The target is a response regulator receiver protein from Ktedonobacter.

Target sequence: MPNVYGPEDLTKQSRKTILVVEDDIHVGYFLAQALKEEVSYKVIFATDGLQALRMIRTVLPDLILLDYHLPHMDGFELIDHLRASTESEHIPVILISGNLPERLPKRKNVMYLKKPFELDALLQHVTDLLERSTPA

Starting minibinder sequence: MSIREILRIILSSNDPSSYFKAYRVLSRDPTEGMLEELKEFAEELSGKDEPQAKFVRIFIKLLE

A model of the two together, with the target as the first chain:
Amino acid sequence: MPNVYGPEDLTKQSRKTILVVEDDIHVGYFLAQALKEEVSYKVIFATDGLQALRMIRTVLPDLILLDYHLPHMDGFELIDHLRASTESEHIPVILISGNLPERLPKRKNVMYLKKPFELDALLQHVTDLLERSTPA
Amino acid sequence: MSIREILRIILSSNDPSSYFKAYRVLSRDPTEGMLEELKEFAEELSGKDEPQAKFVRIFIKLLE
């Protein structure tokens, strides 16, 4: 199939994709834009957990940035759905919350990020998690 | 200098990157009372239909 684009985007390394799940569209776009500008990954965006699950059926992200408080389905419920499928069970998740419980249940490949967080700390966590799938 | 004075200076630019810079300032060394000051600033801005109000509300949500 011919490629109708001009030259391939050579800055697009390994076609890593981040899914941002955040119910406030303005907050979600702010985070998505920061990720695009600062770390040069593809970013897709969902406003609730059901939309996120539908999108994952079509595009498997390499990392999910996830707000804990979502309509209809909280962040832990979404993670549990991801872990129930062999296609998505290993996708790393950064779970963002202002009120993390003192006892956090262990979930495979989940990093907890408490608000307030520094933008550069978030960006570094994203880079670190995406590079973990690459041999040192 | 107050948080609102700092934000007015940083956000006076039409450059979208100024909003990332503003958030970096707020999130690097969050102080007690910062969230309350931001909420007061957001209320002040909402009566004036200013684009800064949107970003201050974003910052509040990211800092809560």
């Amino acid at each position: 199939m011919p490629n109708v684009y001009g030259p391939e985007d050579l800055t697009k390394q390994s076609r890593k994709t981040i899914l941002v799940v955040e119910d406030d569209i303005h907050v979600g776009y702010f985070l998505a834009q920061a990720l695009k500008e600062e770390v040069s990954y593809k970013v897709i965006f969902a406003t609730d957990g059901l939309q996120a699950l539908r999108m994952i059926r079509t595009v498997l992200p390499d990392l999910i940035l996830l707000d804990y408080h979502l309509p209809h389905m909280d962040g832990f419920e979404l993670i549990d759905h991801l872990r129930a499928s062999t296609e998505s069970e290993h996708i790393p998740v950064i779970l963002i919350s202002g009120n993390l419980p003192e006892r956090l249940p262990k979930r495979k490949n989940v990093m907890y990020l408490k608000k307030p967080f520094e933008l550069d700390a978030l960006l570094q966590h994203v880079t670190d998690l995406l590079e973990r799938s690459t041999p040192a | 200098m107050s948080i609102r004075e700092i934000l007015r200076i940083i956000l006076s630019s039409n450059d979208p990157s100024s909003y990332f810079k503003a958030y970096r300032v707020l999130s690097r060394d969050p102080t007690e009372g910062m969230l309350e000051e931001l909420k007061e600033f957001a209320e002040e801005l909402s009566g004036k239909d200013e684009p800064q109000a949107k970003f201050v509300r974003i910052f509040i949500k990211l800092l809560e």

Every structure and binding outcome here comes from computation rather than experiment.

## Mutant 1: F59G

The binder's F59, in helix 4, rests against target F30. What does removing its ring with F59G do?

Predicted affinity is about level with that of the starting design, which remains the parent sequence, the best so far. G59 has no stable contact, and binder F55 also leaves target F30, so neither contact seems essential.

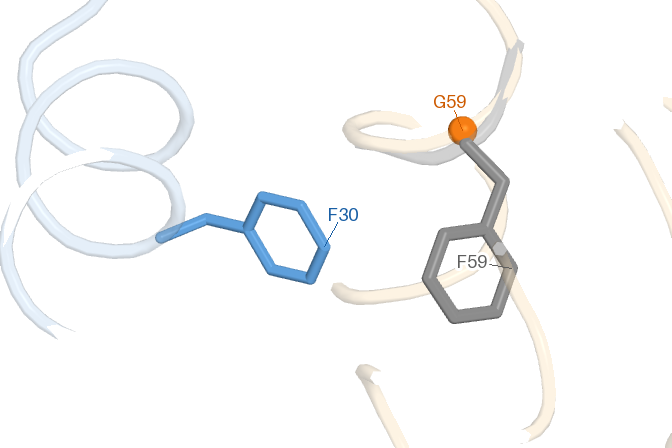
F59G beside target F30, with the old side chain in gray, the new in orange and target residues in blue. Throughout, dashed lines are the polar contacts of just the one model drawn; a bond that most other predictions lack is treated as absent in the text.

## Mutant 2: F20R

In helix 2, binder F20 touches target F30, Q33, A34 and L119. How does the charged replacement F20R fare?

This mutant is predicted to bind better and becomes the parent sequence. R20 still meets target F30, A34 and L119, and adds salt bridges to E37 and E38. Arginine probably suits this spot because its long stem covers nonpolar surface while its positive tip reaches the acids.

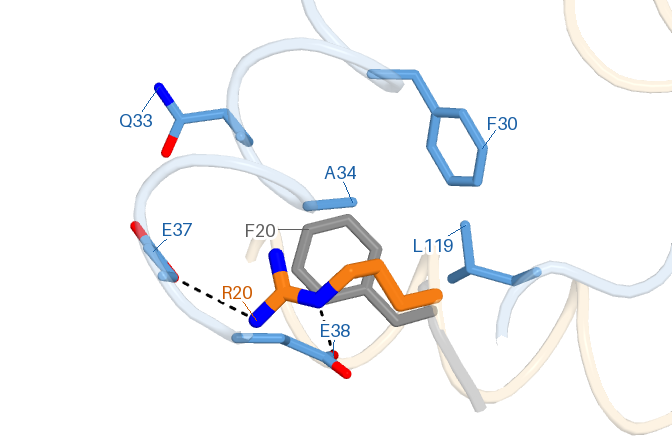
F20R with target F30, Q33, A34, E37, E38 and L119.

## Mutant 3: R20Y

Binder R20 now pairs with target E37 and E38. What happens when R20Y puts a ring back?

Predicted affinity falls sharply, so R20 stays. Y20 hydrogen-bonds to the backbone of target F30 and A34, but that apparently cannot replace the salt bridges.

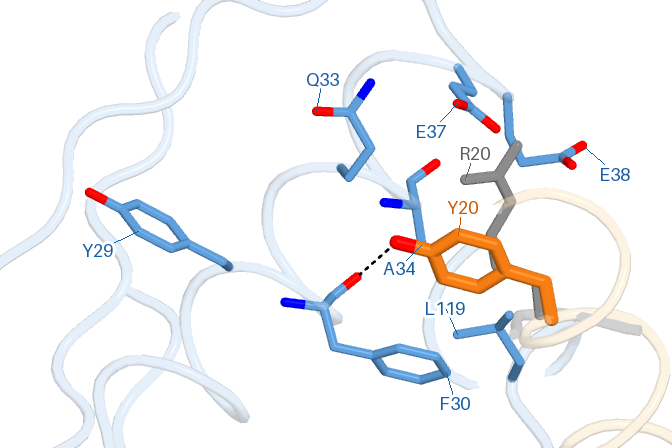
R20Y among target Y29, F30, Q33, A34, E37, E38 and L119.

## Mutant 4: Y23I

Binder Y23, in helix 2, lies against target F30 and L119 and hydrogen-bonds to the backbone of F117. What follows from Y23I?

The mutant is far inferior by the score and is dropped. It cannot be placed reliably on the target, so its contacts are unknown. Isoleucine lacks both the ring and the hydroxyl, and either loss could matter.

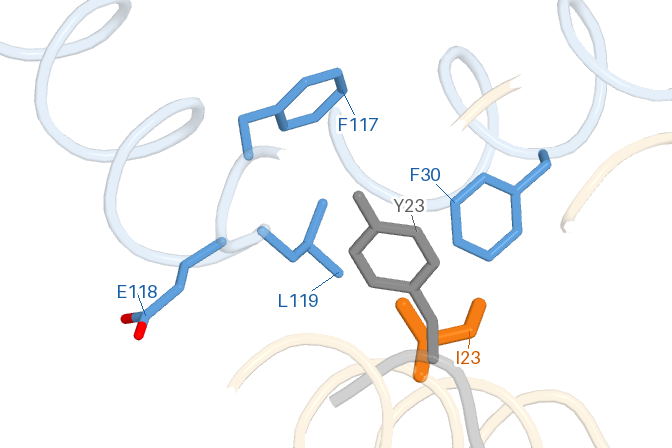
Y23I overlaid on the parent's pose, with target F30, F117, E118 and L119.

## Mutant 5: R20I

Binder R20 spans the target's nonpolar patch and its E37 and E38. How does the purely nonpolar R20I compare?

It is predicted to bind worse, and the parent sequence stands. I20 touches target Q33, A34 and E37, but seems too short to reach F30 and L119 and has no charge for salt bridges.

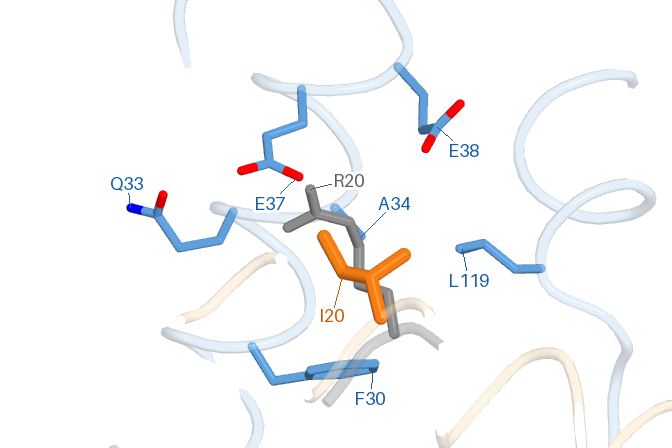
R20I near target F30, Q33, A34, E37, E38 and L119.

## Mutant 6: R24H

From helix 2, binder R24 forms salt bridges with target E38 and D120 and leans on L119. What is the effect of R24H?

The mutation is predicted to weaken binding greatly and is not kept. H24 holds no lasting contact, probably because histidine is shorter and mostly uncharged.

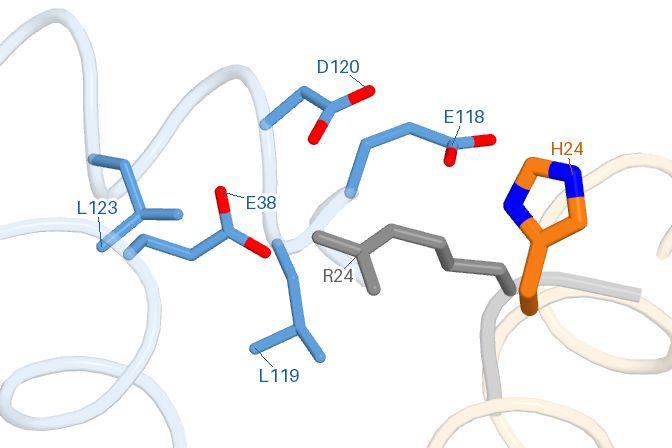
R24H with target E38, E118, L119, D120 and L123.

## Mutant 7: K61N

Binder K61, in helix 4, touches target D24 and V27, and its backbone hydrogen-bonds to K115. What does K61N change?

Predicted affinity holds roughly steady, and K61 stays. N61 keeps the backbone bond and the contact with target V27, while trading D24 for another hydrogen bond to K115. Gain and loss may offset each other.

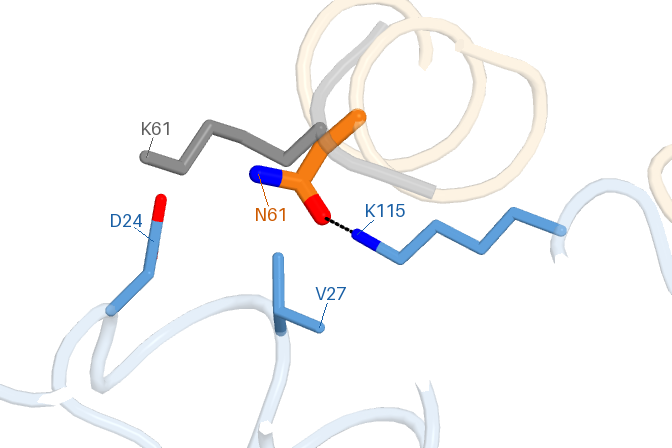
K61N beside target D24, V27 and K115.

## Mutant 8: R28P

Binder R28, in helix 2, only grazes target E118. How does R28P fare?

The mutant is about equal by the score and is not adopted. P28 is just as marginal a neighbor of target E118. Proline often disrupts helices, but may be tolerated this close to the helix's end.

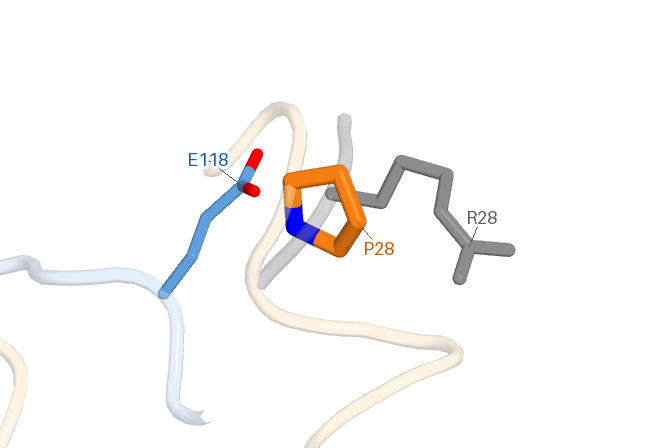
R28P next to target E118.

## Mutant 9: D15S

Binder D15 sits in a loop, without any consistent target contact. What comes of D15S?

Predicted affinity rises, and D15S joins F20R in the parent sequence. S15 also makes no stable contact, so direct interactions do not explain the gain. Elsewhere, binder F55 and F59 regain target F30 and binder L62 regains target L31, while binder Y19 and L63 lose contacts.

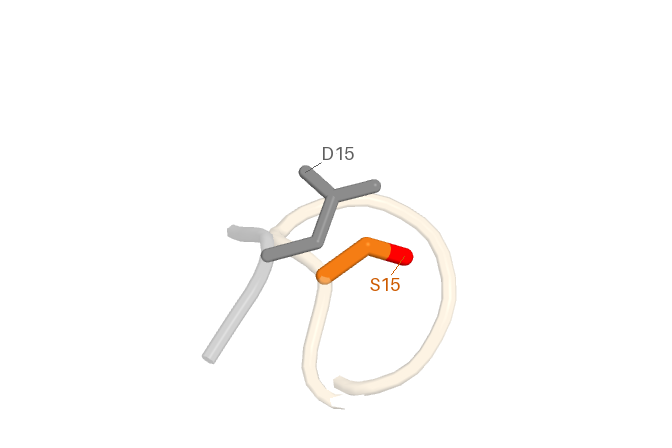
D15S, with no target residue near enough to draw.

## Mutant 10: I58A

In helix 4, binder I58 sits against target H26, V27 and F30. What does trimming it with I58A do?

The mutation is predicted to strengthen binding and is carried forward. A58 still touches target H26 and V27 but no longer F30, and binder F55 shifts from target F30 to H26 and Y29. The smaller side chain may let the two helices settle together more comfortably.

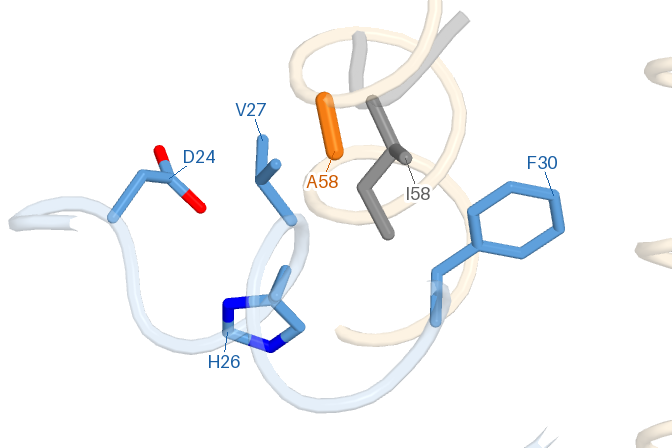
I58A with target D24, H26, V27 and F30.

## Mutant 11: P30L

The binder's loop residue P30 nestles against target P116. How does P30L compare?

This mutant is predicted to bind much worse, so P30 remains. L30 finds no steady partner, and binder F59 loses target F30. Proline's rigid ring probably both shapes the loop and supplies a compact contact surface.

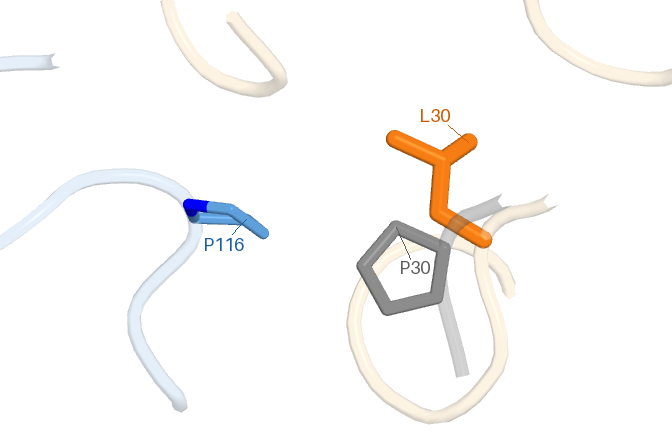
P30L beside target P116.

## Mutant 12: R24A

Binder R24 reaches target E38, D120 and L119. What happens when R24A shortens it to a methyl group?

Predicted affinity falls steeply, and the mutation is discarded. Like histidine, alanine keeps none of these contacts, which suggests that the position needs reach and positive charge.

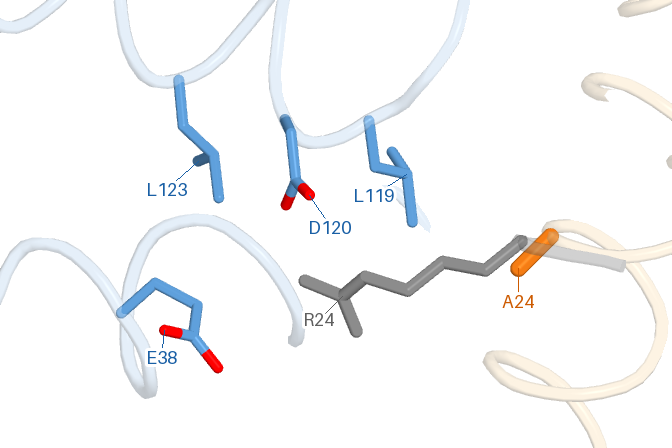
R24A with target E38, L119, D120 and L123.

## Mutant 13: R20K

Binder R20 bridges target E37 and E38 while touching F30, A34 and L119. What does R20K, with the same charge, do?

The mutant is far inferior by the score, so arginine stays. K20 keeps the salt bridge to target E37 but loses E38 and F30, and binder K61 loses its salt bridge to target D24. Charge alone appears insufficient: arginine's broad, flat tip can probably engage both acids where lysine's small amine cannot.

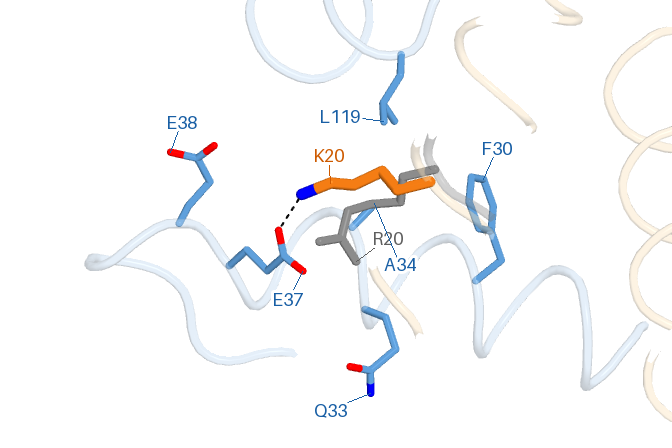
R20K among target F30, Q33, A34, E37, E38 and L119.

## Mutant 14: Y23F

Binder Y23 contacts target F30 and L119 and bonds to the F117 backbone. What results when Y23F removes its hydroxyl?

The mutation is predicted to weaken binding greatly and is left out. F23 still meets target F30 and L119, but the hydrogen bond is gone. That bond is therefore likely to be important, which fits Y23I too.

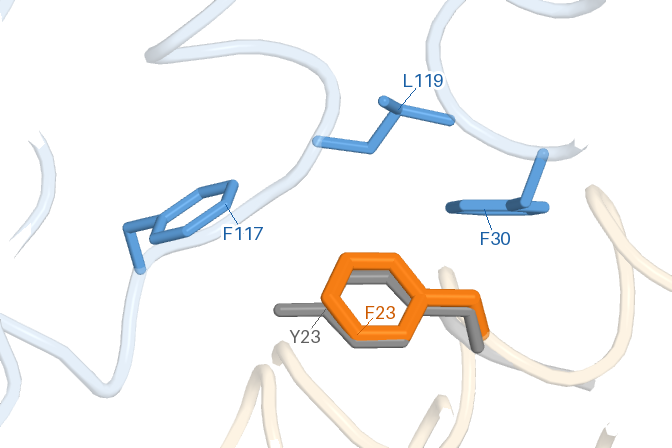
Y23F with target F30, F117 and L119.

## Mutant 15: E64A

E64, at the binder's C-terminus, just brushes target G98 and K115. What is the effect of E64A?

The mutant is predicted to bind about as well, and the parent sequence is unchanged. A64 brushes the same residues, so this side chain probably contributes little.

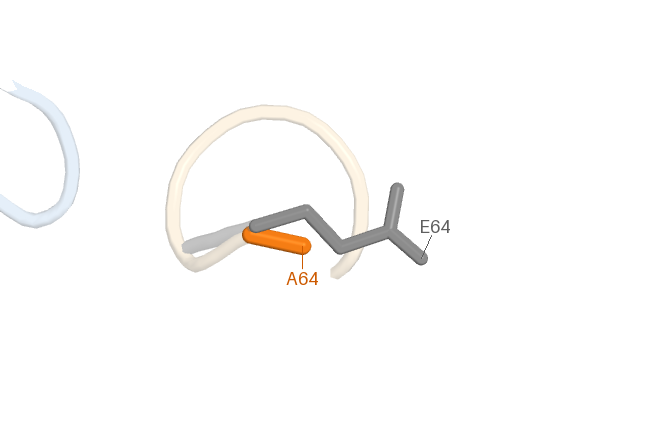
E64A, with no target residue close enough to show.

## Mutant 16: R20Y

Binder R20 still holds target E37 and E38 and the adjacent nonpolar patch. How does R20Y fare with D15S and I58A present?

Predicted affinity again falls sharply, and R20 is retained. This time no reliable bound arrangement emerges, so contacts cannot explain the result, though the missing charge is a plausible cause.

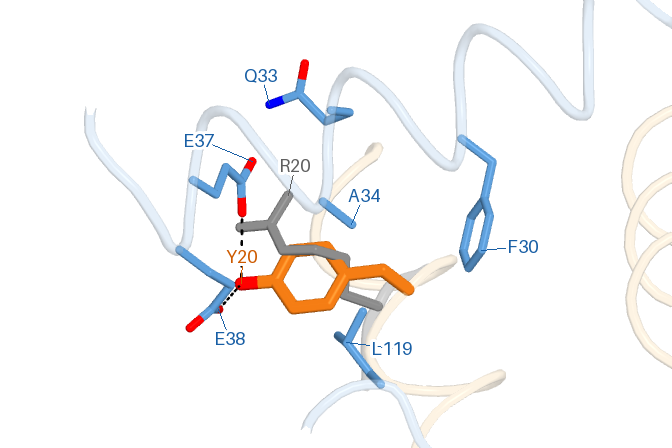
R20Y with target F30, Q33, A34, E37, E38 and L119.

## What the predictions favor

The best design is D15S+F20R+I58A, which is predicted to bind far better than the start and has a confidently modelled interface.

Final sequence: MSIREILRIILSSNSPSSYRKAYRVLSRDPTEGMLEELKEFAEELSGKDEPQAKFVRAFIKLLE

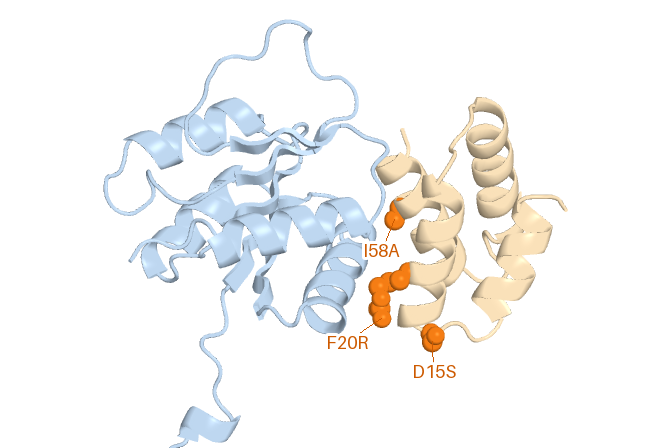
The final complex, with the target in pale blue, the binder in pale orange and the side chains changed by D15S+F20R+I58A as orange spheres.

The predictions favor a binder anchored by helix 2. Arginine at position 20 pairs with target E37 and E38 while covering F30, A34 and L119, and arginine at 24 pairs with target E38 and D120. Tyrosine at 23 combines nonpolar contact with a hydrogen bond to the backbone of target F117. In the following loop, proline at 30 fits against target P116.

Binder helix 4, facing target H26, V27 and F30, is more forgiving: alanine is preferred to isoleucine at 58, and F59G and K61N are tolerated. Away from direct contact, serine is favored over aspartate at binder position 15 for unclear reasons, while the mutations tried at 28 and 64 matter little.

The predictions argue against replacing either anchoring arginine, even with lysine at 20, removing the hydroxyl of binder Y23, or exchanging binder P30 for leucine.